Side-chain changes in a minibinder against a DUF3060 protein

The target was a DUF3060 domain-containing protein from Pseudomonadota. Its site consisted mainly of loops rich in glycine and other small residues, with adjoining strands and several aspartates. A largely hydrophobic segment near the amino terminus lay alongside. All structures and outcomes described here came from a structural model and, though plausible, have not been verified by experiment.

Target sequence: MLFNTSFVRAVGVVFAAGVSLHSAAMAQEKGVGAISVTREAIEVSGNGHQRTFPCNGRKAVVEGSDHVITFTGVCASLDVSGGNNSVTVQLAPQGSLTVAGADHKVRWRSTGEPAQDLSGANNQVVKLPVKR

Starting binder sequence: SIEETERKIRNNIRVIRNFEEDIRYLRREIERLKEEAKKSGGEKREELEEQIKEMEELIERLKGIIAKLKVAVAINVVILAILIANQ

Predicted structure:
Amino acid sequence: MLFNTSFVRAVGVVFAAGVSLHSAAMAQEKGVGAISVTREAIEVSGNGHQRTFPCNGRKAVVEGSDHVITFTGVCASLDVSGGNNSVTVQLAPQGSLTVAGADHKVRWRSTGEPAQDLSGANNQVVKLPVKR
Amino acid sequence: SIEETERKIRNNIRVIRNFEEDIRYLRREIERLKEEAKKSGGEKREELEEQIKEMEELIERLKGIIAKLKVAVAINVVILAILIANQ
């Protein structure tokens, strides 16, 4: 529900401002759609964002398509939905990982065993060794 | 389990529905931009046409993802029917 509304709003804002789109194309950042960074959560919506965020124990949400996101530090949880998103994350030992949709690449680390809820098609969810 | 299979189906259908709505929105925006491009010339028209092309390419990628998810839903529905029959 929320990510669909966010995707539509974010895409609409960028394209509805056609003259501003020309200016936005000069702004060097790839991607369209809302990004919300609060004390509680980092939420990425829309299409094609390529970003790195320090997670600092927050909830991480990546929804939409074609994102390439790296979370540094430790996230409490990761929720990836939509399609063709590439996400790298370290999860708290008792955290959680939810993946829904298709063609995701999720590379995750943890010092424990976070809960996993995986669905969809053709997703690559790979646990990596913990870095020192 | 039956509950896990039902949850997978619900999650996939939600993603499908959301992308279908995104495609409807993108199609409306493409039509609006095409109308604006008709009133424009030169560099402005070229910029609008390039934007339209990018939005059309996004629609095709979303349709590809939807197609994969529809297959996954169909498979999980069959699995669910089997699990219920063997209950």

The 87-residue binder met the site with two helices. On the first, Arg7 formed a salt bridge with target Asp117, Asn12 hydrogen-bonded to the backbone of target Gly120, and Lys8, Asn11, Val15 and Phe19 rested against small target residues. On the second, Arg61 and Lys68 paired with target Asp66 and Asp103, respectively, while Met55, Leu58, Ile65 and Leu69 supplied nonpolar packing. Each variant was made from the best design so far, called the baseline, and compared with it.

Changing leucine 62 to isoleucine, in the second helix, was predicted to be tolerated without benefit, and was not kept. Leu62 had only grazed target Ser65. The isoleucine made no persistent contact and the binder shifted, suggesting that this marginal contact contributed little.

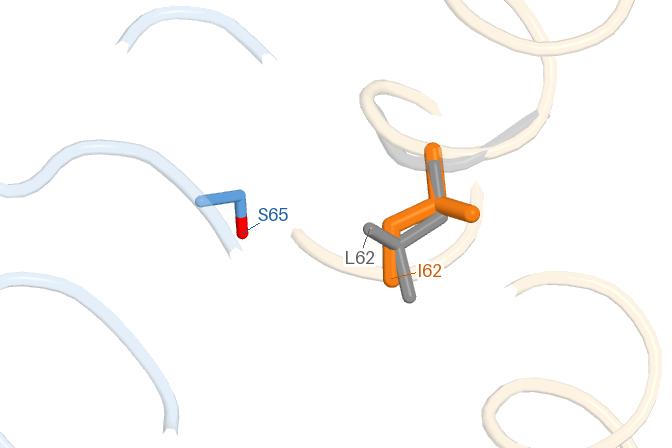
Leucine 62 to isoleucine near target Ser65, with the old side chain in gray, the new one in orange and target residues in blue. Here and below, any dashes link polar atoms that lie close in one sampled model; the discussion ignores those that don't recur across predictions.

The change of lysine 68 to tyrosine, further along that helix, was predicted to be severely damaging. Lys68 had lain against target Asp103 and formed a salt bridge with it, which a neutral aromatic ring cannot do. The model could not place this variant reliably, so its new contacts remained unknown.

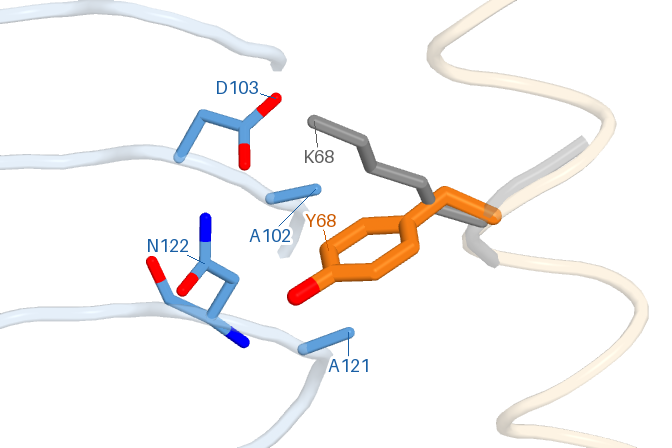
Lysine 68 to tyrosine, with the variant overlaid on the earlier pose, beside target Ala102, Asp103, Ala121 and Asn122.

Changing lysine 68 to leucine was predicted to weaken binding. The binder moved, and the leucine settled against target Ala102, Ala121 and Asn122 instead of Asp103. This new packing apparently did not repay the loss of the charge pair.

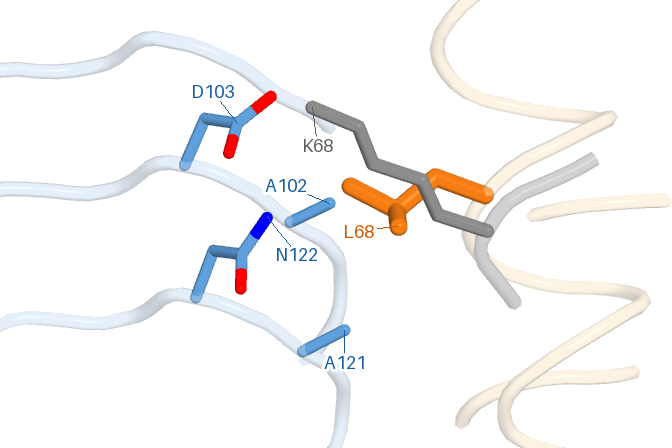
Lysine 68 to leucine beside target Ala102, Asp103, Ala121 and Asn122.

In the first helix, aspartate 22 to alanine was favored by the calculation. The aspartate had made no lasting contact, whereas the alanine lay against target Phe7. Binder Phe19 also reached that ring, and binder Leu26 met target Val11. A carboxylate is costly to bury beside hydrophobic groups, so its removal plausibly let the amino-terminal segment approach; alanine's preference for helices may also have helped. This variant became the baseline.

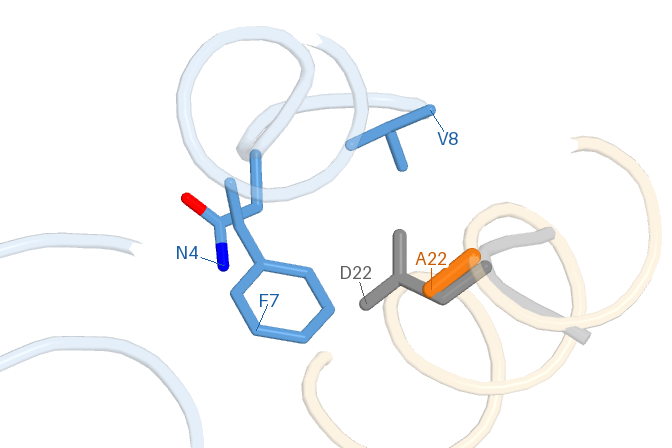
Aspartate 22 to alanine near target Asn4, Phe7 and Val8.

Arginine 61 to histidine, in the second helix, was predicted to weaken binding greatly. The histidine still touched target Asp66, but a hydrogen bond replaced the salt bridge. Binder Ala22, Tyr25 and Leu26 also lost their contacts with target Phe7, Val8 and Val11, respectively. Being shorter and mostly uncharged at neutral pH, histidine was probably a poor partner for the aspartate.

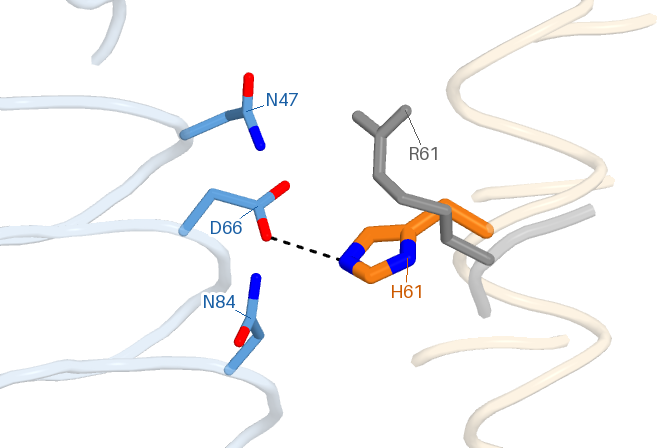
Arginine 61 to histidine with target Asn47, Asp66 and Asn84.

The calculation was indifferent to isoleucine 65 to methionine, one turn along, and the baseline stood. Ile65 had covered target Gly83, and the longer methionine reached target Ala102 and Asp103 as well. The binder shifted, however, parting its Phe19 and Ala22 from target Phe7 and its Leu26 from target Val11. Gains and losses may have cancelled.

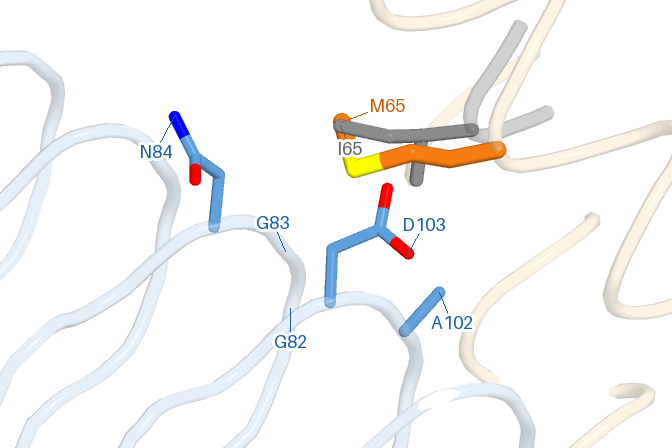
Isoleucine 65 to methionine among target Gly82, Gly83, Asn84, Ala102 and Asp103.

Changing leucine 58 to arginine, also in the second helix, was strongly disfavored by the calculation. Leu58 had rested against target Asn47, and no dependable arrangement emerged for the variant. A long, charged side chain may have been hard to accommodate in the leucine's place, although there were no reliable contacts to confirm this.

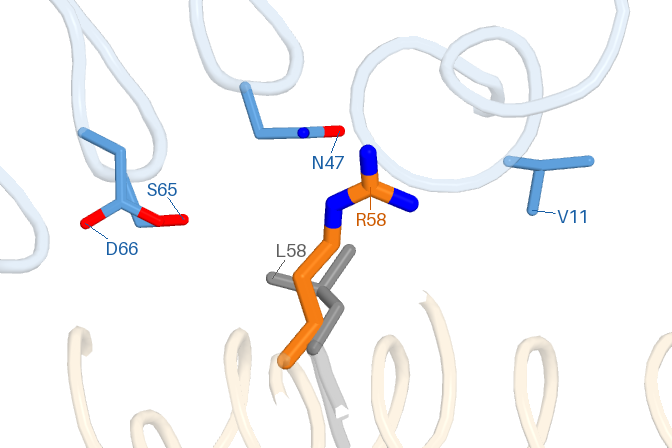
Leucine 58 to arginine with target Val11, Asn47, Ser65 and Asp66.

Asparagine 18 to valine, in the first helix, was predicted to be neutral and was not retained. Asn18 had lain against target Asn4, while the valine only brushed target Val11. In the shifted complex, binder Ala22 exchanged target Phe7 for Phe15, and binder Phe19 and Tyr25 lost target Phe7 and Val8. The amino-terminal segment seemed to allow alternative arrangements of similar merit.

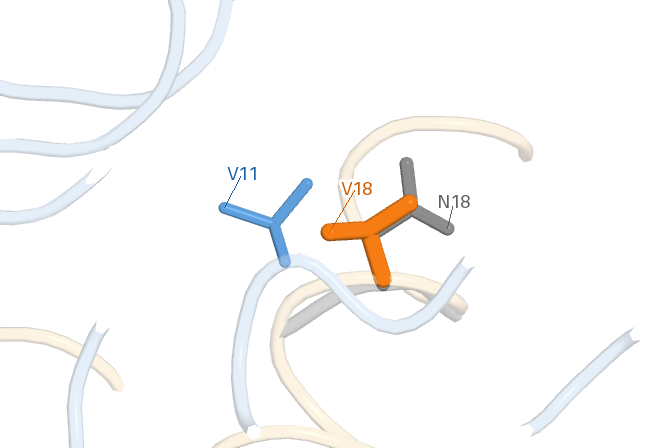
Asparagine 18 to valine near target Val11, with the old binder overlaid on the new pose.

In the second helix, methionine 55 to isoleucine was predicted to be tolerated, leaving the baseline in place. The methionine's contact with target Phe15 disappeared, and the shorter, branched isoleucine found no regular partner. The binder moved and its Tyr25 left target Val8, so neither contact appeared essential.

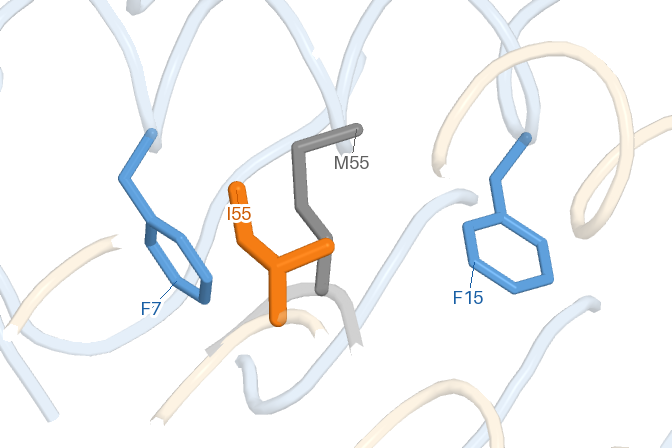
Methionine 55 to isoleucine near target Phe7 and Phe15.

Lysine 68 to tyrosine, now made on the baseline carrying Ala22, was again predicted to be severely damaging. The lysine's salt bridge to target Asp103 was forfeited, and the placement of the binder was once more uncertain. The alanine on the other helix evidently offered no rescue.

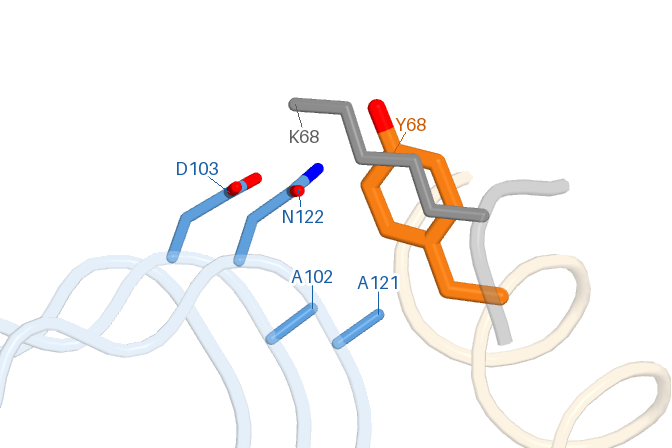
Lysine 68 to tyrosine with target Ala102, Asp103, Ala121 and Asn122.

Changing lysine 68 to serine was predicted to weaken binding markedly. The short serine gave up target Asp103 and made only glancing contact with target Ala121. Aromatic, aliphatic and small polar replacements had all fared poorly, which pointed to the lost positive charge, more than to size, as the common cause.

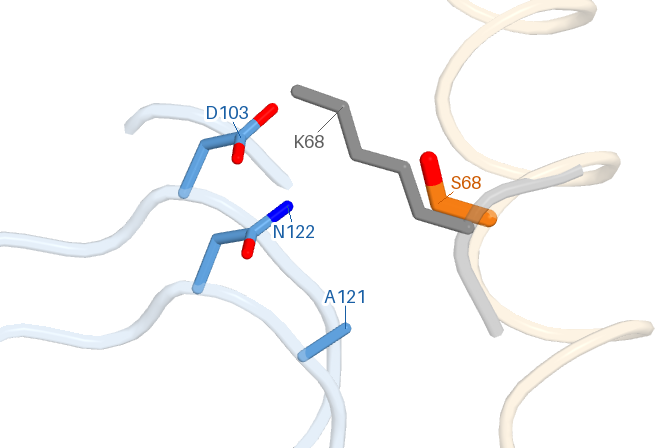
Lysine 68 to serine beside target Asp103, Ala121 and Asn122.

The calculation disfavored leucine 58 to phenylalanine. The ring kept the leucine's contact with target Asn47 and added target Val11 and Phe15, so the contacts alone did not explain the result. A rigid, flat side chain may have fitted less comfortably despite touching more of the target.

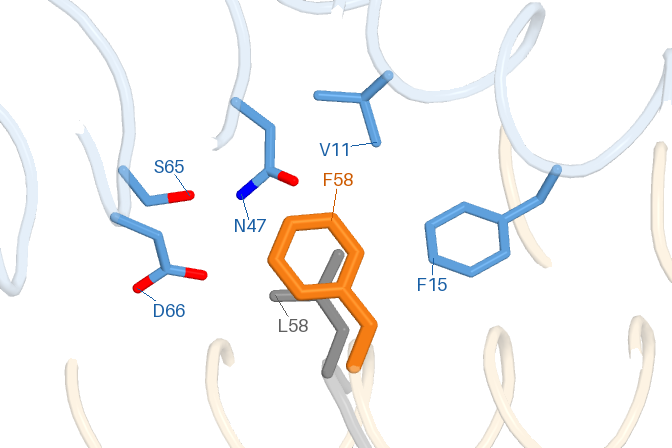
Leucine 58 to phenylalanine among target Val11, Phe15, Asn47, Ser65 and Asp66.

Asparagine 12 to serine, in the first helix, was predicted to strengthen binding. The asparagine's hydrogen bond to the backbone of target Gly120 gave way to a faint contact with the same residue, which did not account for the gain. Possibly a smaller side chain sat more easily against this loop, and an exposed hydrogen bond, competing with water, had been worth little. The variant, carrying both Ser12 and Ala22, became the baseline.

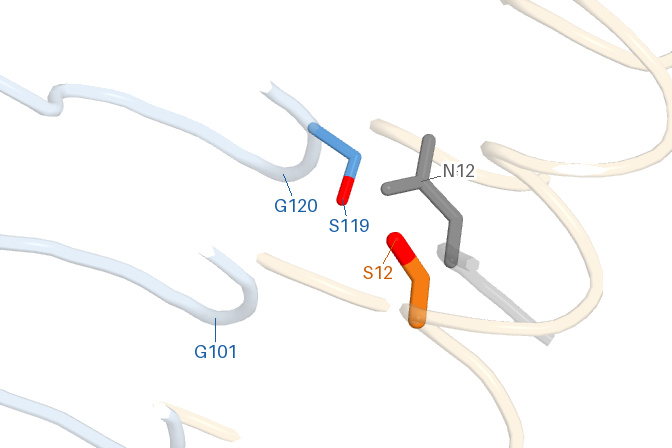
Asparagine 12 to serine beside target Gly101, Ser119 and Gly120.

Changing glutamine 51 to glutamate, in the second helix, made no appreciable predicted difference and was not kept. Gln51 had skimmed target Val19 and Ser20; after a shift of the binder, the glutamate skimmed target Phe15 and Ala16. So peripheral a charge could probably remain in water.

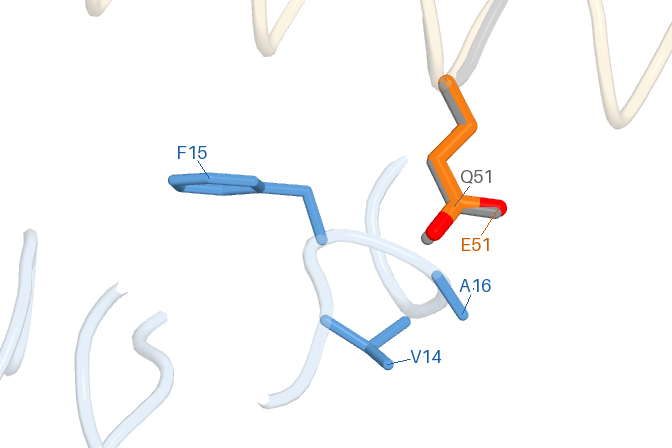
Glutamine 51 to glutamate near target Val14, Phe15 and Ala16, with the old binder overlaid on the new pose.

Isoleucine 65 to methionine, repeated on the baseline with Ser12, was predicted to be tolerated but was not adopted. The methionine again kept target Gly83 and extended to Ala102 and Asp103, while binder Phe19 lost its contact with target Gly83. On both backgrounds, wider reach here came with a loss elsewhere and no net advantage.

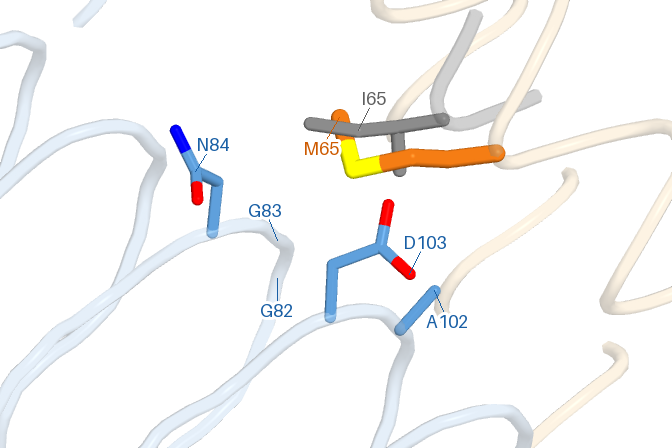
Isoleucine 65 to methionine with target Gly82, Gly83, Asn84, Ala102 and Asp103.

Leucine 58 to alanine was predicted to be highly damaging. The methyl group did not maintain the leucine's contact with target Asn47 or find another, and the binder shifted. Taken with the arginine and phenylalanine variants, this suggested a need for a nonpolar side chain of about leucine's size and shape.

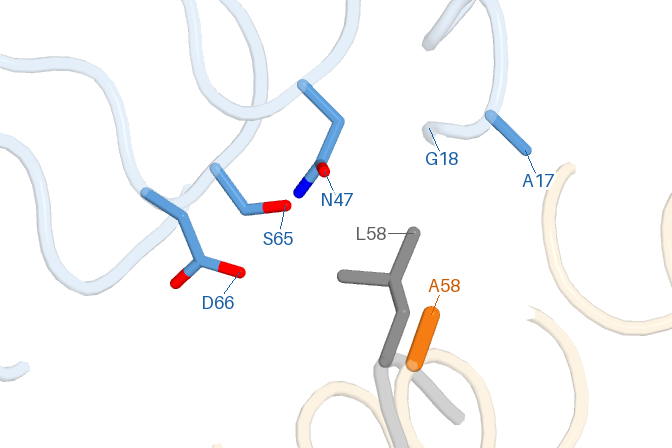
Leucine 58 to alanine with target Ala17, Gly18, Asn47, Ser65 and Asp66.

In the first helix, leucine 26 to glutamate was neither favored nor disfavored by the calculation, and the baseline was retained. In this baseline Leu26 no longer held a persistent target contact, and the glutamate only brushed target Val11 in a shifted complex. The position was probably exposed enough to accept a charge.

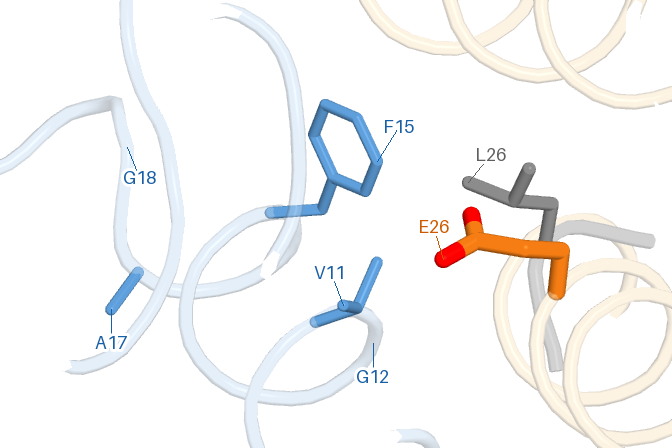
Leucine 26 to glutamate near target Val11, Gly12, Phe15, Ala17 and Gly18.

The best design overall combined aspartate 22 to alanine with asparagine 12 to serine, and the calculation favored it over the starting binder by a wide margin.

Final binder sequence: SIEETERKIRNSIRVIRNFEEAIRYLRREIERLKEEAKKSGGEKREELEEQIKEMEELIERLKGIIAKLKVAVAINVVILAILIANQ

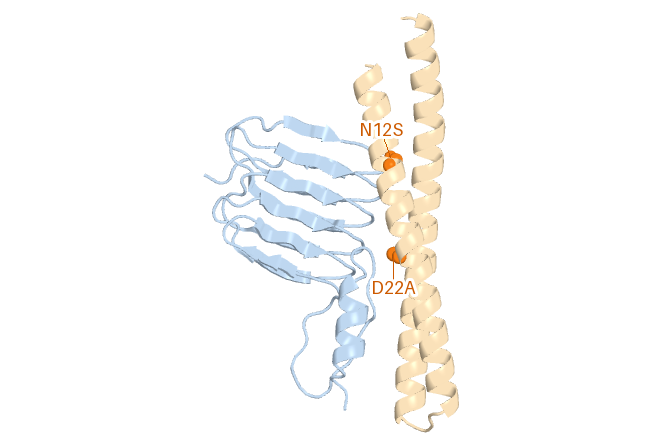
The whole final complex, with the target in pale blue, the binder in pale orange and the side chains that differ from the start as orange spheres.

The final interface was modelled with confidence, and it combined nonpolar cover for small target residues with positive partners for the target's aspartates. From the first helix, Val15 lay over target Gly82, Ala100 and Gly101, Phe19 over target Gly64, Gly82 and Gly83, and Lys8 against target Ser119. From the second, Leu58 met target Asn47, Ile65 covered target Gly83, and Leu69 covered target Gly101, Ala102 and Gly120. Glycine leaves the backbone open to close approach, which probably suited these side chains. Binder Arg7, Arg61 and Lys68 formed salt bridges with target Asp117, Asp66 and Asp103, respectively. Binder positions 7, 8, 15, 19 and 69 were never varied, so their importance was inferred from contacts alone.

The predictions favored keeping long, positive side chains at binder positions 61 and 68 and leucine at 58, with either isoleucine or methionine at 65. They preferred a small serine at 12 and alanine over aspartate at 22, although the contact between Ala22 and target Phe7 was not among those that persisted in the final model. Binder positions 18, 26, 51, 55 and 62 accepted the single replacement tried at each. The changes to avoid, by these calculations, were those that removed the positive charge facing target Asp66 or Asp103, or made binder position 58 much smaller, aromatic or charged, even when the replacement touched more of the target.